Q: The target is a DUF1902 domain-containing protein from Sphingomonadaceae: MRESFELKVHLDRDEDTGRWFVSSSDIPGLWLEADNPVALMERIASAAPELIELNLDEIVESCRARQDGVRVKEWKPTARPSIRPVFDSPLELAYV

The starting binder is a nanobody, numbered sequentially along its chain: EVQLVESGGGLVQAGGSLRLSCVASGITSDYHSLAWYRQPPGNERDWVATIVRKNINYADSVKGRFTVSRDNAKNTLYLQMNSLEPEDTATYYCWDENDVIWGQGTLVTVSS

Predicted structure:
Amino acid sequence: MRESFELKVHLDRDEDTGRWFVSSSDIPGLWLEADNPVALMERIASAAPELIELNLDEIVESCRARQDGVRVKEWKPTARPSIRPVFDSPLELAYV
Amino acid sequence: EVQLVESGGGLVQAGGSLRLSCVASGITSDYHSLAWYRQPPGNERDWVATIVRKNINYADSVKGRFTVSRDNAKNTLYLQMNSLEPEDTATYYCWDENDVIWGQGTLVTVSS
Repeated sequence: MRESFELKVHLDRDEDTGRWFVSSSDIPGLWLEADNPVALMERIASAAPELIELNLDEIVESCRARQDGVRVKEWKPTARPSIRPVFDSPLELAYV
Repeated sequence: EVQLVESGGGLVQAGGSLRLSCVASGITSDYHSLAWYRQPPGNERDWVATIVRKNINYADSVKGRFTVSRDNAKNTLYLQMNSLEPEDTATYYCWDENDVIWGQGTLVTVSS
């Protein structure tokens, strides 16, 4: 199977607490927070399968509406969707 | 182990208000992402709102009418529902997103 559709999940950092959170998501209802982005991605991976199943019709319709000018009435997810994390804040790394 | 118990459902007239409660036990030192879902009769479960720490997100269909709040001392999540419409009739579920655990649900019926 060549393609799965891609779901973006935006990760951002709360300046007041330093915690990382989901700021927006292609998966309805996916709102999580954690101490660091690795922990956040683990929580996303744990919760996302159920959320995708609960909201699959809405997700598929939203993905159709967002396709780049290509309208495919037969576009159907034949493979498991993939998640693309998008970092809206830089990671703080020690470069010593 | 996390357990969620909803309460506060009942019959209410259109235009009325109702407050649902979800008592969450077993949540330890970390905050959890808690959500309200609803399942209208004969339909699938729909996302209503989610709270994690200070961030609250609502579905467009309820924004401005429903308010989520939390009482940390009681480990209780609330859903204040105002300006209720017959289309809000559903079983309302509390959900712990971190543990993937559902409550038993509480029925809300909005009469016209």

A: All structures and outcomes here come from computation, not from experiment.

Q: The binder's S33 hydrogen-bonds to the backbone of target W31, and its K54 forms salt bridges with target D14 and D16. Does S33→D + K54→Y make it less effective at binding?

A: Yes, it is predicted to be less effective, so the starting sequence remains the working design. The mutant has no reliably modelled position on the target. Losing the salt bridges or placing a carboxylate near the target backbone could each be responsible.

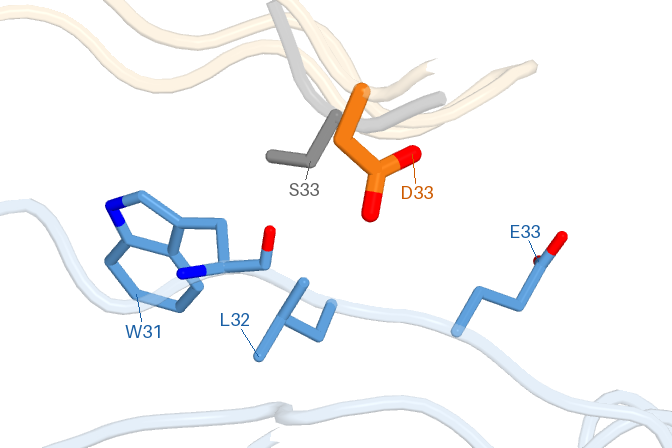
Binder S33→D is overlaid on the earlier pose near target W31, L32 and E33, with the old side chain gray, the new one orange and target residues blue. Dashes in these pictures mark polar contacts in a single prediction; the text goes by what most predictions agree on, which may be fewer bonds.

Q: E97, in the binder's CDR3, lies against target L30, L32 and L51 and hydrogen-bonds to the backbone of target W31. Does E97→Y improve on the working design?

A: No, predicted binding declines, and no dependable complex emerges. The aromatic ring may be too bulky for the space among those leucines.

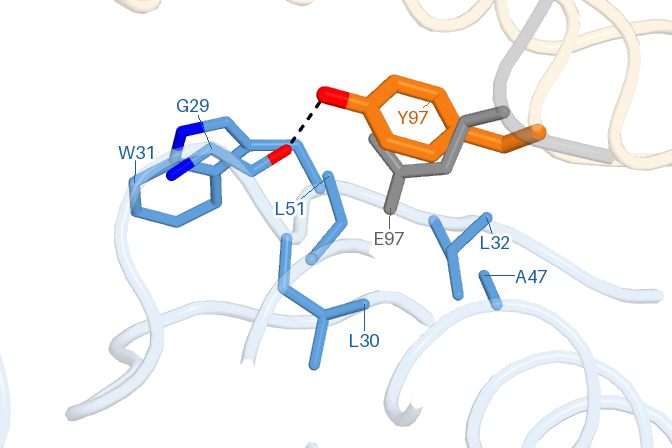
Binder E97→Y is shown with target L30, W31, L32 and L51.

Q: Explain briefly how E97→Q, at that same leucine-lined site, changes binding.

A: It erodes predicted binding and leaves the binder's placement uncertain. Glutamine drops the charge but keeps glutamate's size and can still hydrogen-bond, so the contacts alone do not explain the loss.

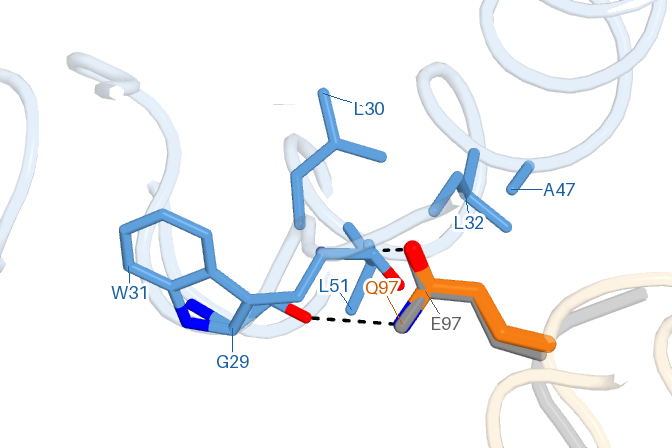
Binder E97→Q appears among target L30, W31, L32 and L51.

Q: Binder D30 has no consistent partner, while binder V52 rests against target W31, L32 and E33. Describe the change in predicted affinity from D30→T + V52→E.

A: Predicted affinity falls, with no trustworthy arrangement of the complex. A glutamate beside target E33 could be repelled, but this pair cannot show which mutation is at fault.

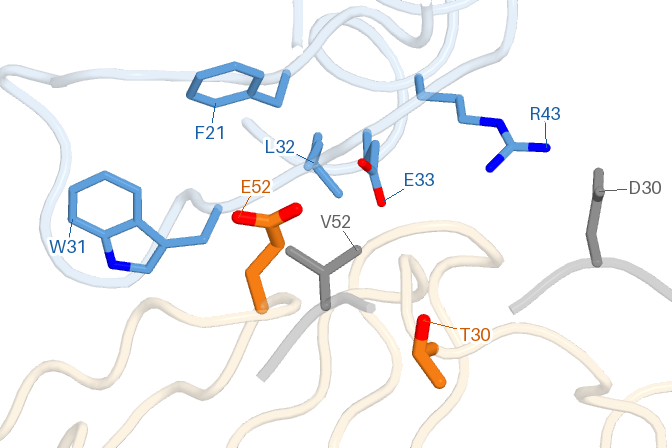
Binder D30→T + V52→E is shown with target F21, W31, L32, E33 and R43.

Q: Suppose E97→S shortens the binder side chain that reaches the target's leucines and W31 backbone. What happens to binding?

A: Binding is expected to decrease, and the new contacts cannot be assigned. Serine is probably too short to supply the same packing and hydrogen bond.

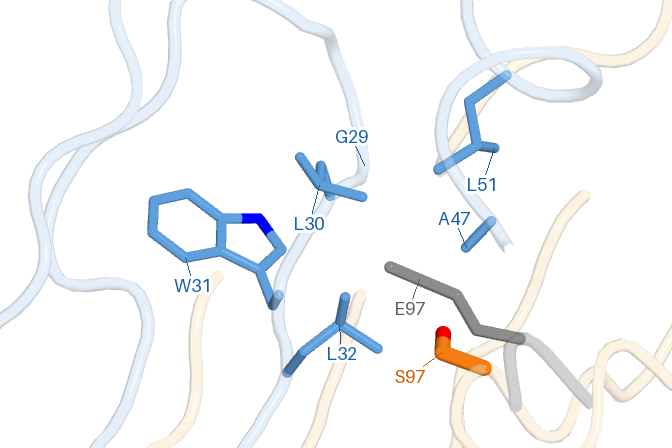
Binder E97→S is drawn beside target L30, W31, L32 and L51.

Q: Binder T28 makes no lasting contact, unlike E97 with its bond to the target backbone. Is complex formation favoured or disfavoured by T28→I + E97→V?

A: Disfavoured in the prediction, which settles on no clear binding mode. Valine suits leucines chemically, but its short side chain cannot hydrogen-bond. That may matter, although the two mutations are not separated.

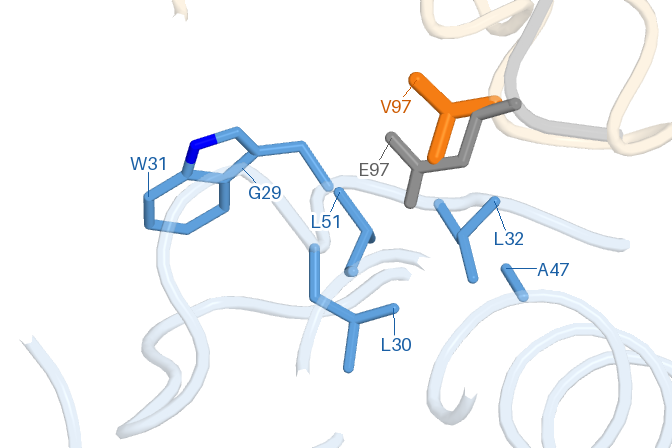
Binder E97→V is shown near target L30, W31, L32 and L51.

Q: Binder N57 leans on target W31, and binder E97 bonds to that residue's backbone. Does N57→Y + E97→F make the binder less effective?

A: Yes, it is modelled as less effective, without a credible docked position. Phenylalanine would forfeit the side-chain hydrogen bond and might crowd the leucines, though the tyrosine could also contribute.

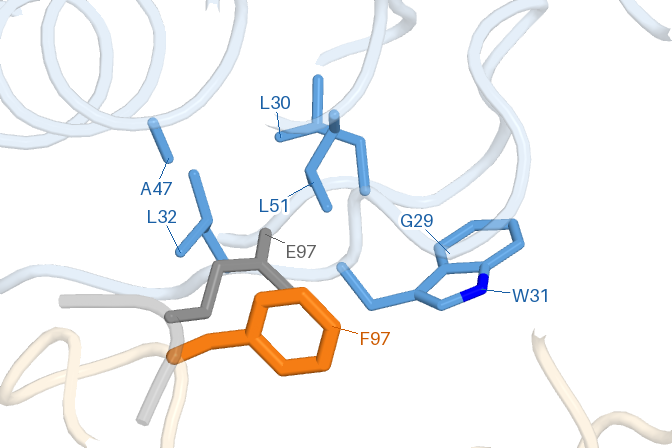
Binder E97→F appears with target L30, W31, L32 and L51.

Q: Y31, in the binder's CDR1, sits against target R19 and E33. Does the Y31→S mutant bind better than the working design?

A: No, predicted binding is on a par, and tyrosine stays. Serine only grazes those two residues, suggesting that the ring's packing adds little.

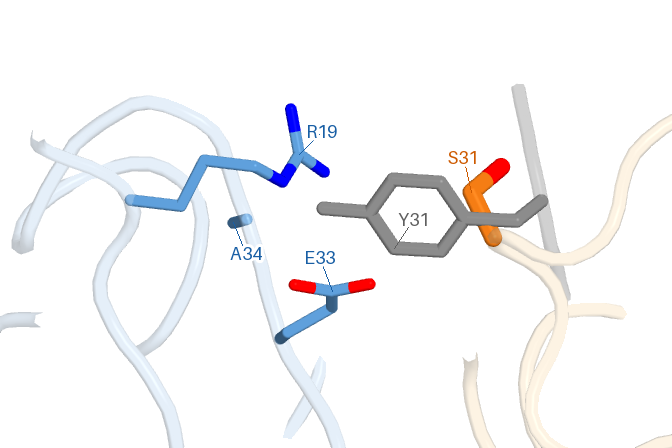
Binder Y31→S is shown with target R19, E33 and A34.

Q: How does D30→T alone change binding, given that this CDR1 aspartate has no regular contact with the target?

A: It erodes computed binding, and the complex becomes uncertain. Direct contacts offer no explanation; loop shape or longer-range charge effects might. This also means the earlier loss with D30→T + V52→E cannot be pinned on V52→E.

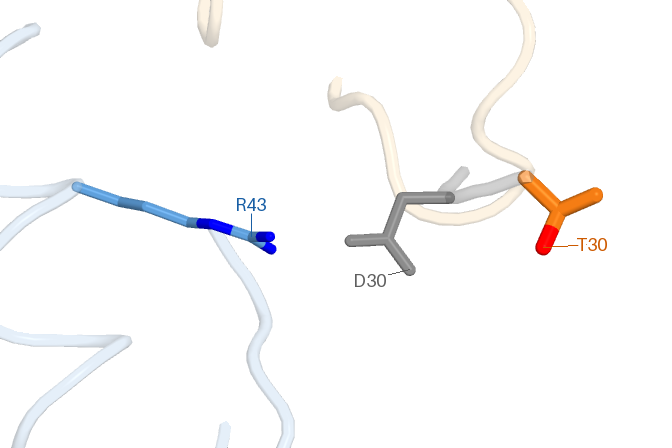
Binder D30→T is overlaid on the earlier pose near target R43.

Q: In the binder's CDR2, R53 touches target T17 and E33 and lies close to target R19, while N57 touches target W31. What does R53→G + N57→H do to predicted affinity?

A: Predicted affinity rises, and this mutant becomes the working design. Glycine only brushes target E33, histidine keeps the contact with target W31, and binder N55 gains a hydrogen bond to target E33. Relieving repulsion between the two arginines plausibly helps, as might histidine's ring against tryptophan, but neither mutation can take sole credit.

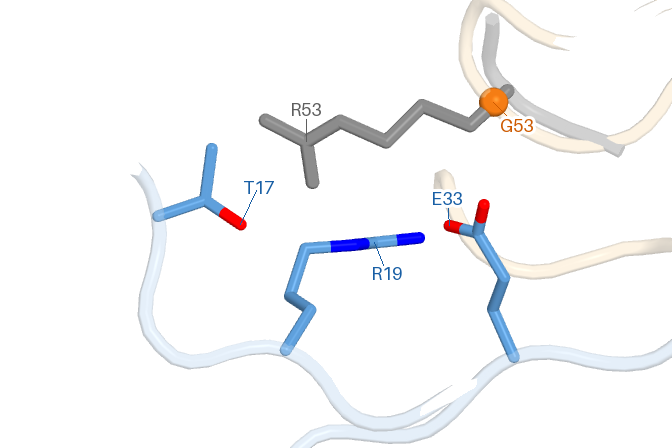
Binder R53→G is shown with target T17, R19 and E33.

Q: Suppose S33→A removes the binder hydroxyl that bonds to the backbone of target W31. What happens to binding?

A: Modelled binding decreases, so serine stays. Alanine makes only glancing contact with target W31 and L32. Since little besides the hydroxyl changes, the lost hydrogen bond is the likely cause.

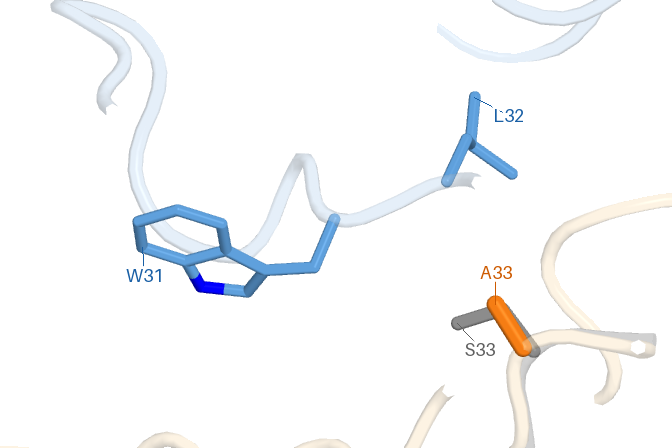
Binder S33→A appears beside target W31 and L32.

Q: Binder N55 now hydrogen-bonds to target E33. Is complex formation favoured or disfavoured by N55→R?

A: Strongly favoured, by the prediction, and the mutation joins the working design. Arginine forms salt bridges with target D14 and E33 and lies against target F21. Its long, positive side chain seems well matched to two carboxylates beside an aromatic ring.

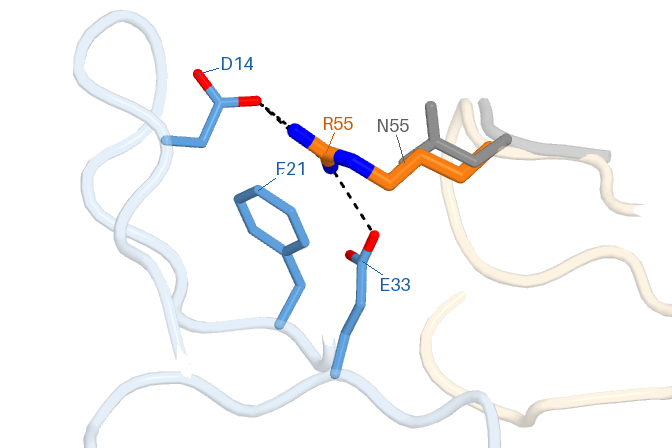
Binder N55→R is shown with target D14, F21 and E33.

Q: Binder E97 still meets the target's three leucines and W31 backbone. In this working design, does E97→Q make the binder less effective?

A: No, it is predicted to be about equally effective, and glutamate is retained. Glutamine hydrogen-bonds to the backbone of target G29 and W31 and nestles against target L30, L32, A47 and L51. The charge therefore looks dispensable here. The same mutation hurts the starting design, so perhaps the remodelled CDR2 makes the interface more tolerant.

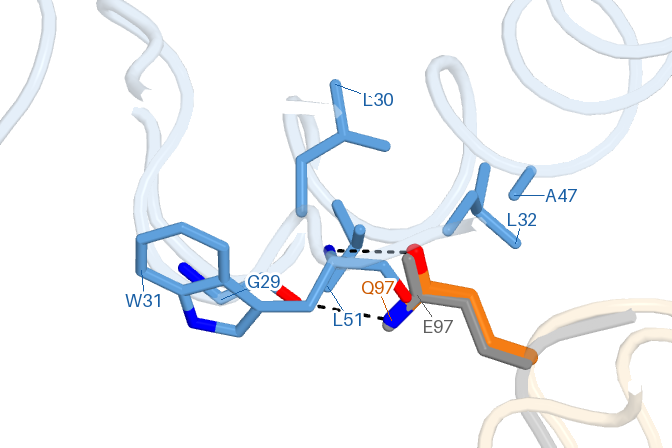
Binder E97→Q is drawn with target G29, L30, W31, L32, A47 and L51.

Q: Binder R55 bridges target D14 and E33, and binder E97 occupies the leucine site. Does R55→N + E97→R improve on the working design?

A: No, predicted binding declines sharply, with no reliable structure for the complex. Undoing the beneficial arginine probably accounts for much of that. A long, positive side chain among the leucines may add to the cost, but its share is unknown.

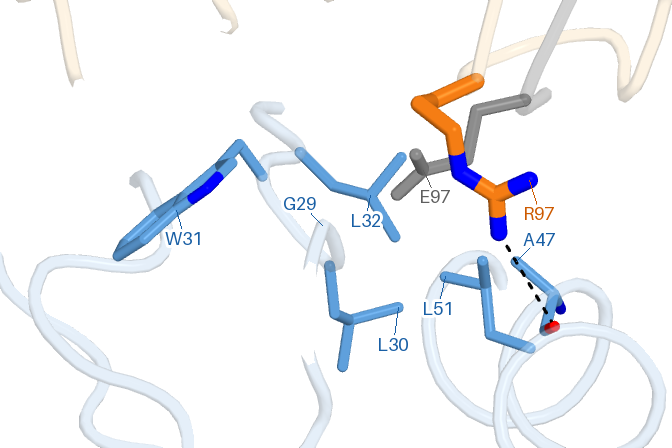
Binder E97→R is shown among target L30, W31, L32 and L51.

Q: V100, in the binder's CDR3, contacts target E50. Explain briefly how V100→F changes binding.

A: It leaves predicted binding about as it is, so valine stays. Phenylalanine rests on target S46 and A47, and binder W95 gains contact with target L54, but binder W102 loses its hydrogen bond to target E50. The gains and losses may cancel.

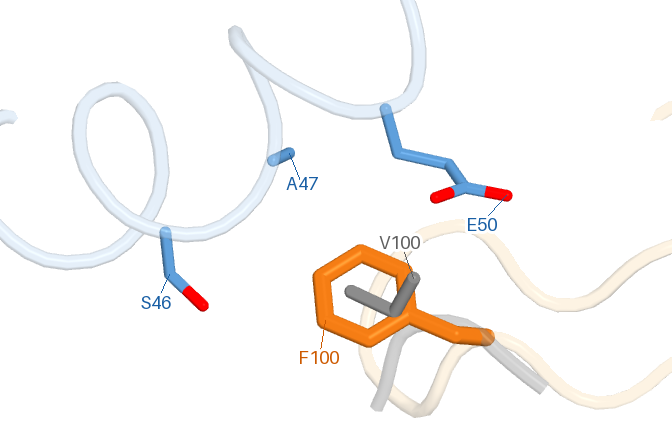
Binder V100→F appears with target S46, A47 and E50.

Q: Binder S33 bonds to the backbone of target W31, while binder N98 just skims target L32, R43 and S46. Describe the change in predicted affinity from S33→G + N98→T.

A: Predicted affinity falls steeply. Neither new residue holds a contact, binder E97 loses target L51, and binder V100 loses target E50. New contacts from binder Y31 to target R43 and binder W102 to target E50 apparently fail to compensate. Losing the serine hydroxyl fits the alanine result, though glycine's flexibility or the threonine could deepen the loss.

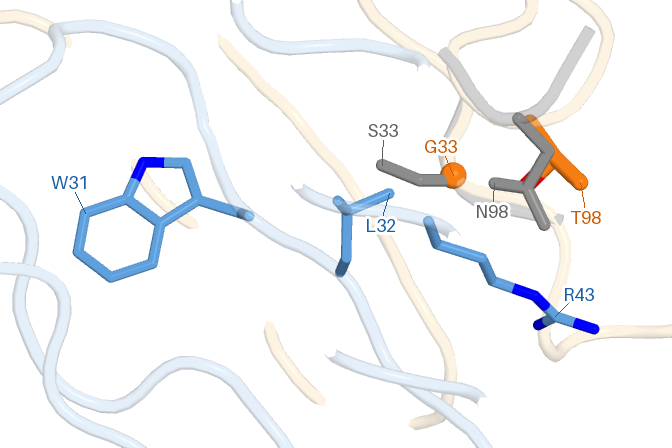
Binder S33→G + N98→T is shown with target W31, L32 and R43.

Q: D99, in the binder's CDR3, has no stable contact with the target. What happens to binding with D99→R?

A: Computed binding increases, and the mutation enters the working design. Arginine has no stable contact either. Elsewhere, binder R45 meets target L54, binder E97 and V100 both reach target A47, and E97 leaves target L51. The benefit seems indirect, perhaps from a loop adjustment or general attraction to an acidic target.

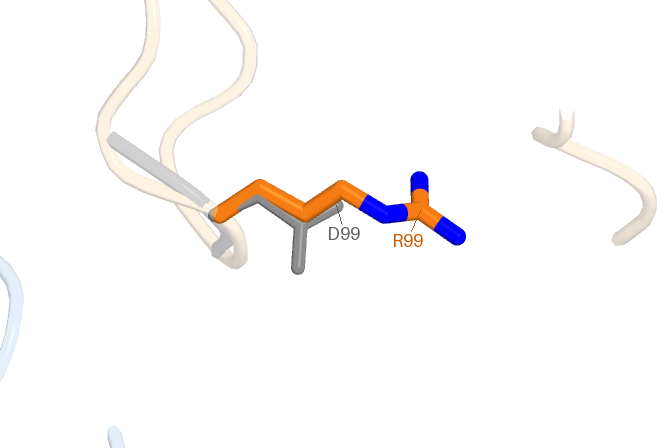
Binder D99→R is shown with no target residue close enough to draw.

Q: Binder N98 still only skims target L32, R43 and S46. Is complex formation favoured or disfavoured by N98→Y?

A: Disfavoured in the model, so asparagine stays. Tyrosine presses against target R43, and binder Y31 gains packing and a hydrogen bond with target D35, while binder R45 loses target L54. The larger ring may shift the binder unfavourably, but the contacts do not clearly explain the decline.

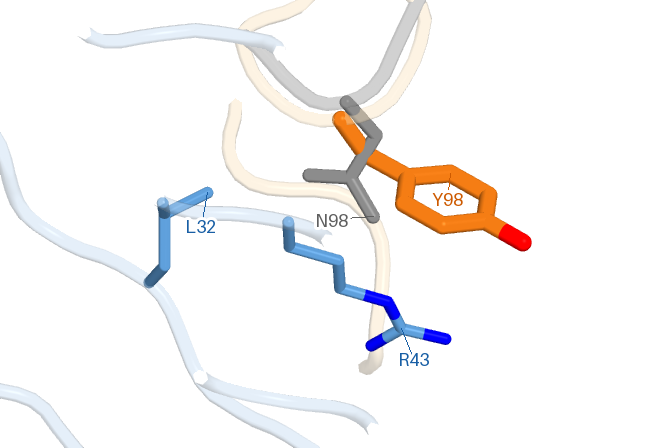
Binder N98→Y appears beside target L32 and R43.

Q: Binder Y31 now rests against target R19. Does Y31→A make the binder less effective?

A: No, it is predicted to be about as effective, and the working design is unchanged. Alanine makes only faint contact with target R19, E33 and R43. As with serine, this suggests the ring is not needed.

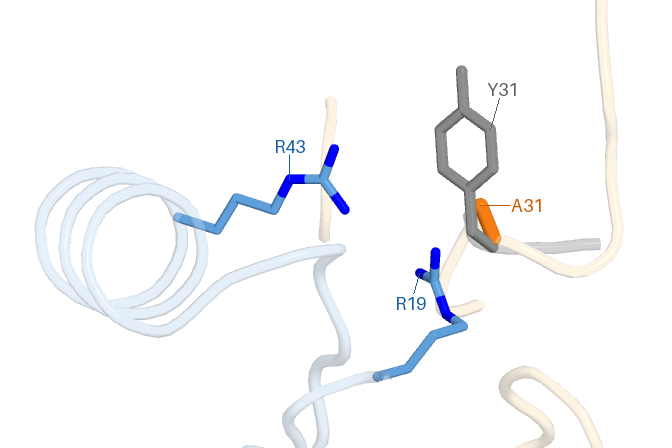
Binder Y31→A is shown with target R19 and R43.

Q: Which design is best overall?

A: The one carrying R53→G + N55→R + N57→H + D99→R, which has a confidently modelled interface and is predicted to bind far better than the start: EVQLVESGGGLVQAGGSLRLSCVASGITSDYHSLAWYRQPPGNERDWVATIVGKRIHYADSVKGRFTVSRDNAKNTLYLQMNSLEPEDTATYYCWDENRVIWGQGTLVTVSS

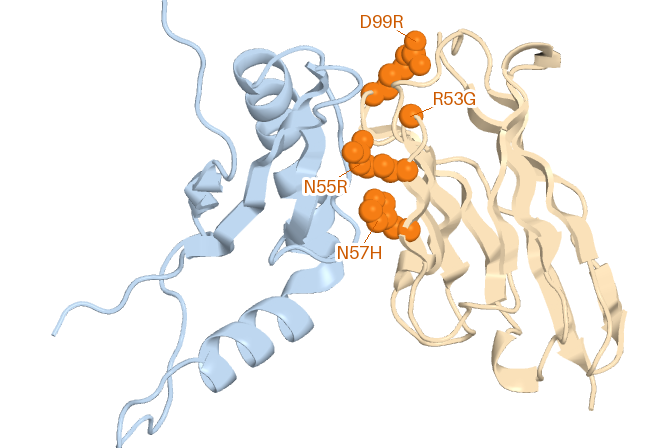
The final complex shows the target in pale blue and the binder in pale orange, with side chains that differ from the start as orange spheres.

Q: What does this target want from a binder?

A: The predictions most clearly favour arginine at binder position 55, reaching target D14, E33 and F21. They also favour hydrogen bonds to the backbone of target W31 from serine at binder position 33 and glutamate at 97, where glutamine matches it only after the CDR2 changes. Glycine at 53 and histidine at 57 help as a pair, and arginine at 99 helps without steady contact.

Around these, binder W47, T50, V52 and H57 surround target W31, while binder Y37, R45, W95, V100 and W102 cover the target helix bearing A47, E50, L51 and L54. Most of that packing is not probed by mutation. Binder position 31 tolerates small residues, and 100 accepts phenylalanine.

The predictions argue against removing the binder's S33 hydroxyl, putting short or aromatic residues at 97, or introducing tyrosine at 98 or threonine at 30.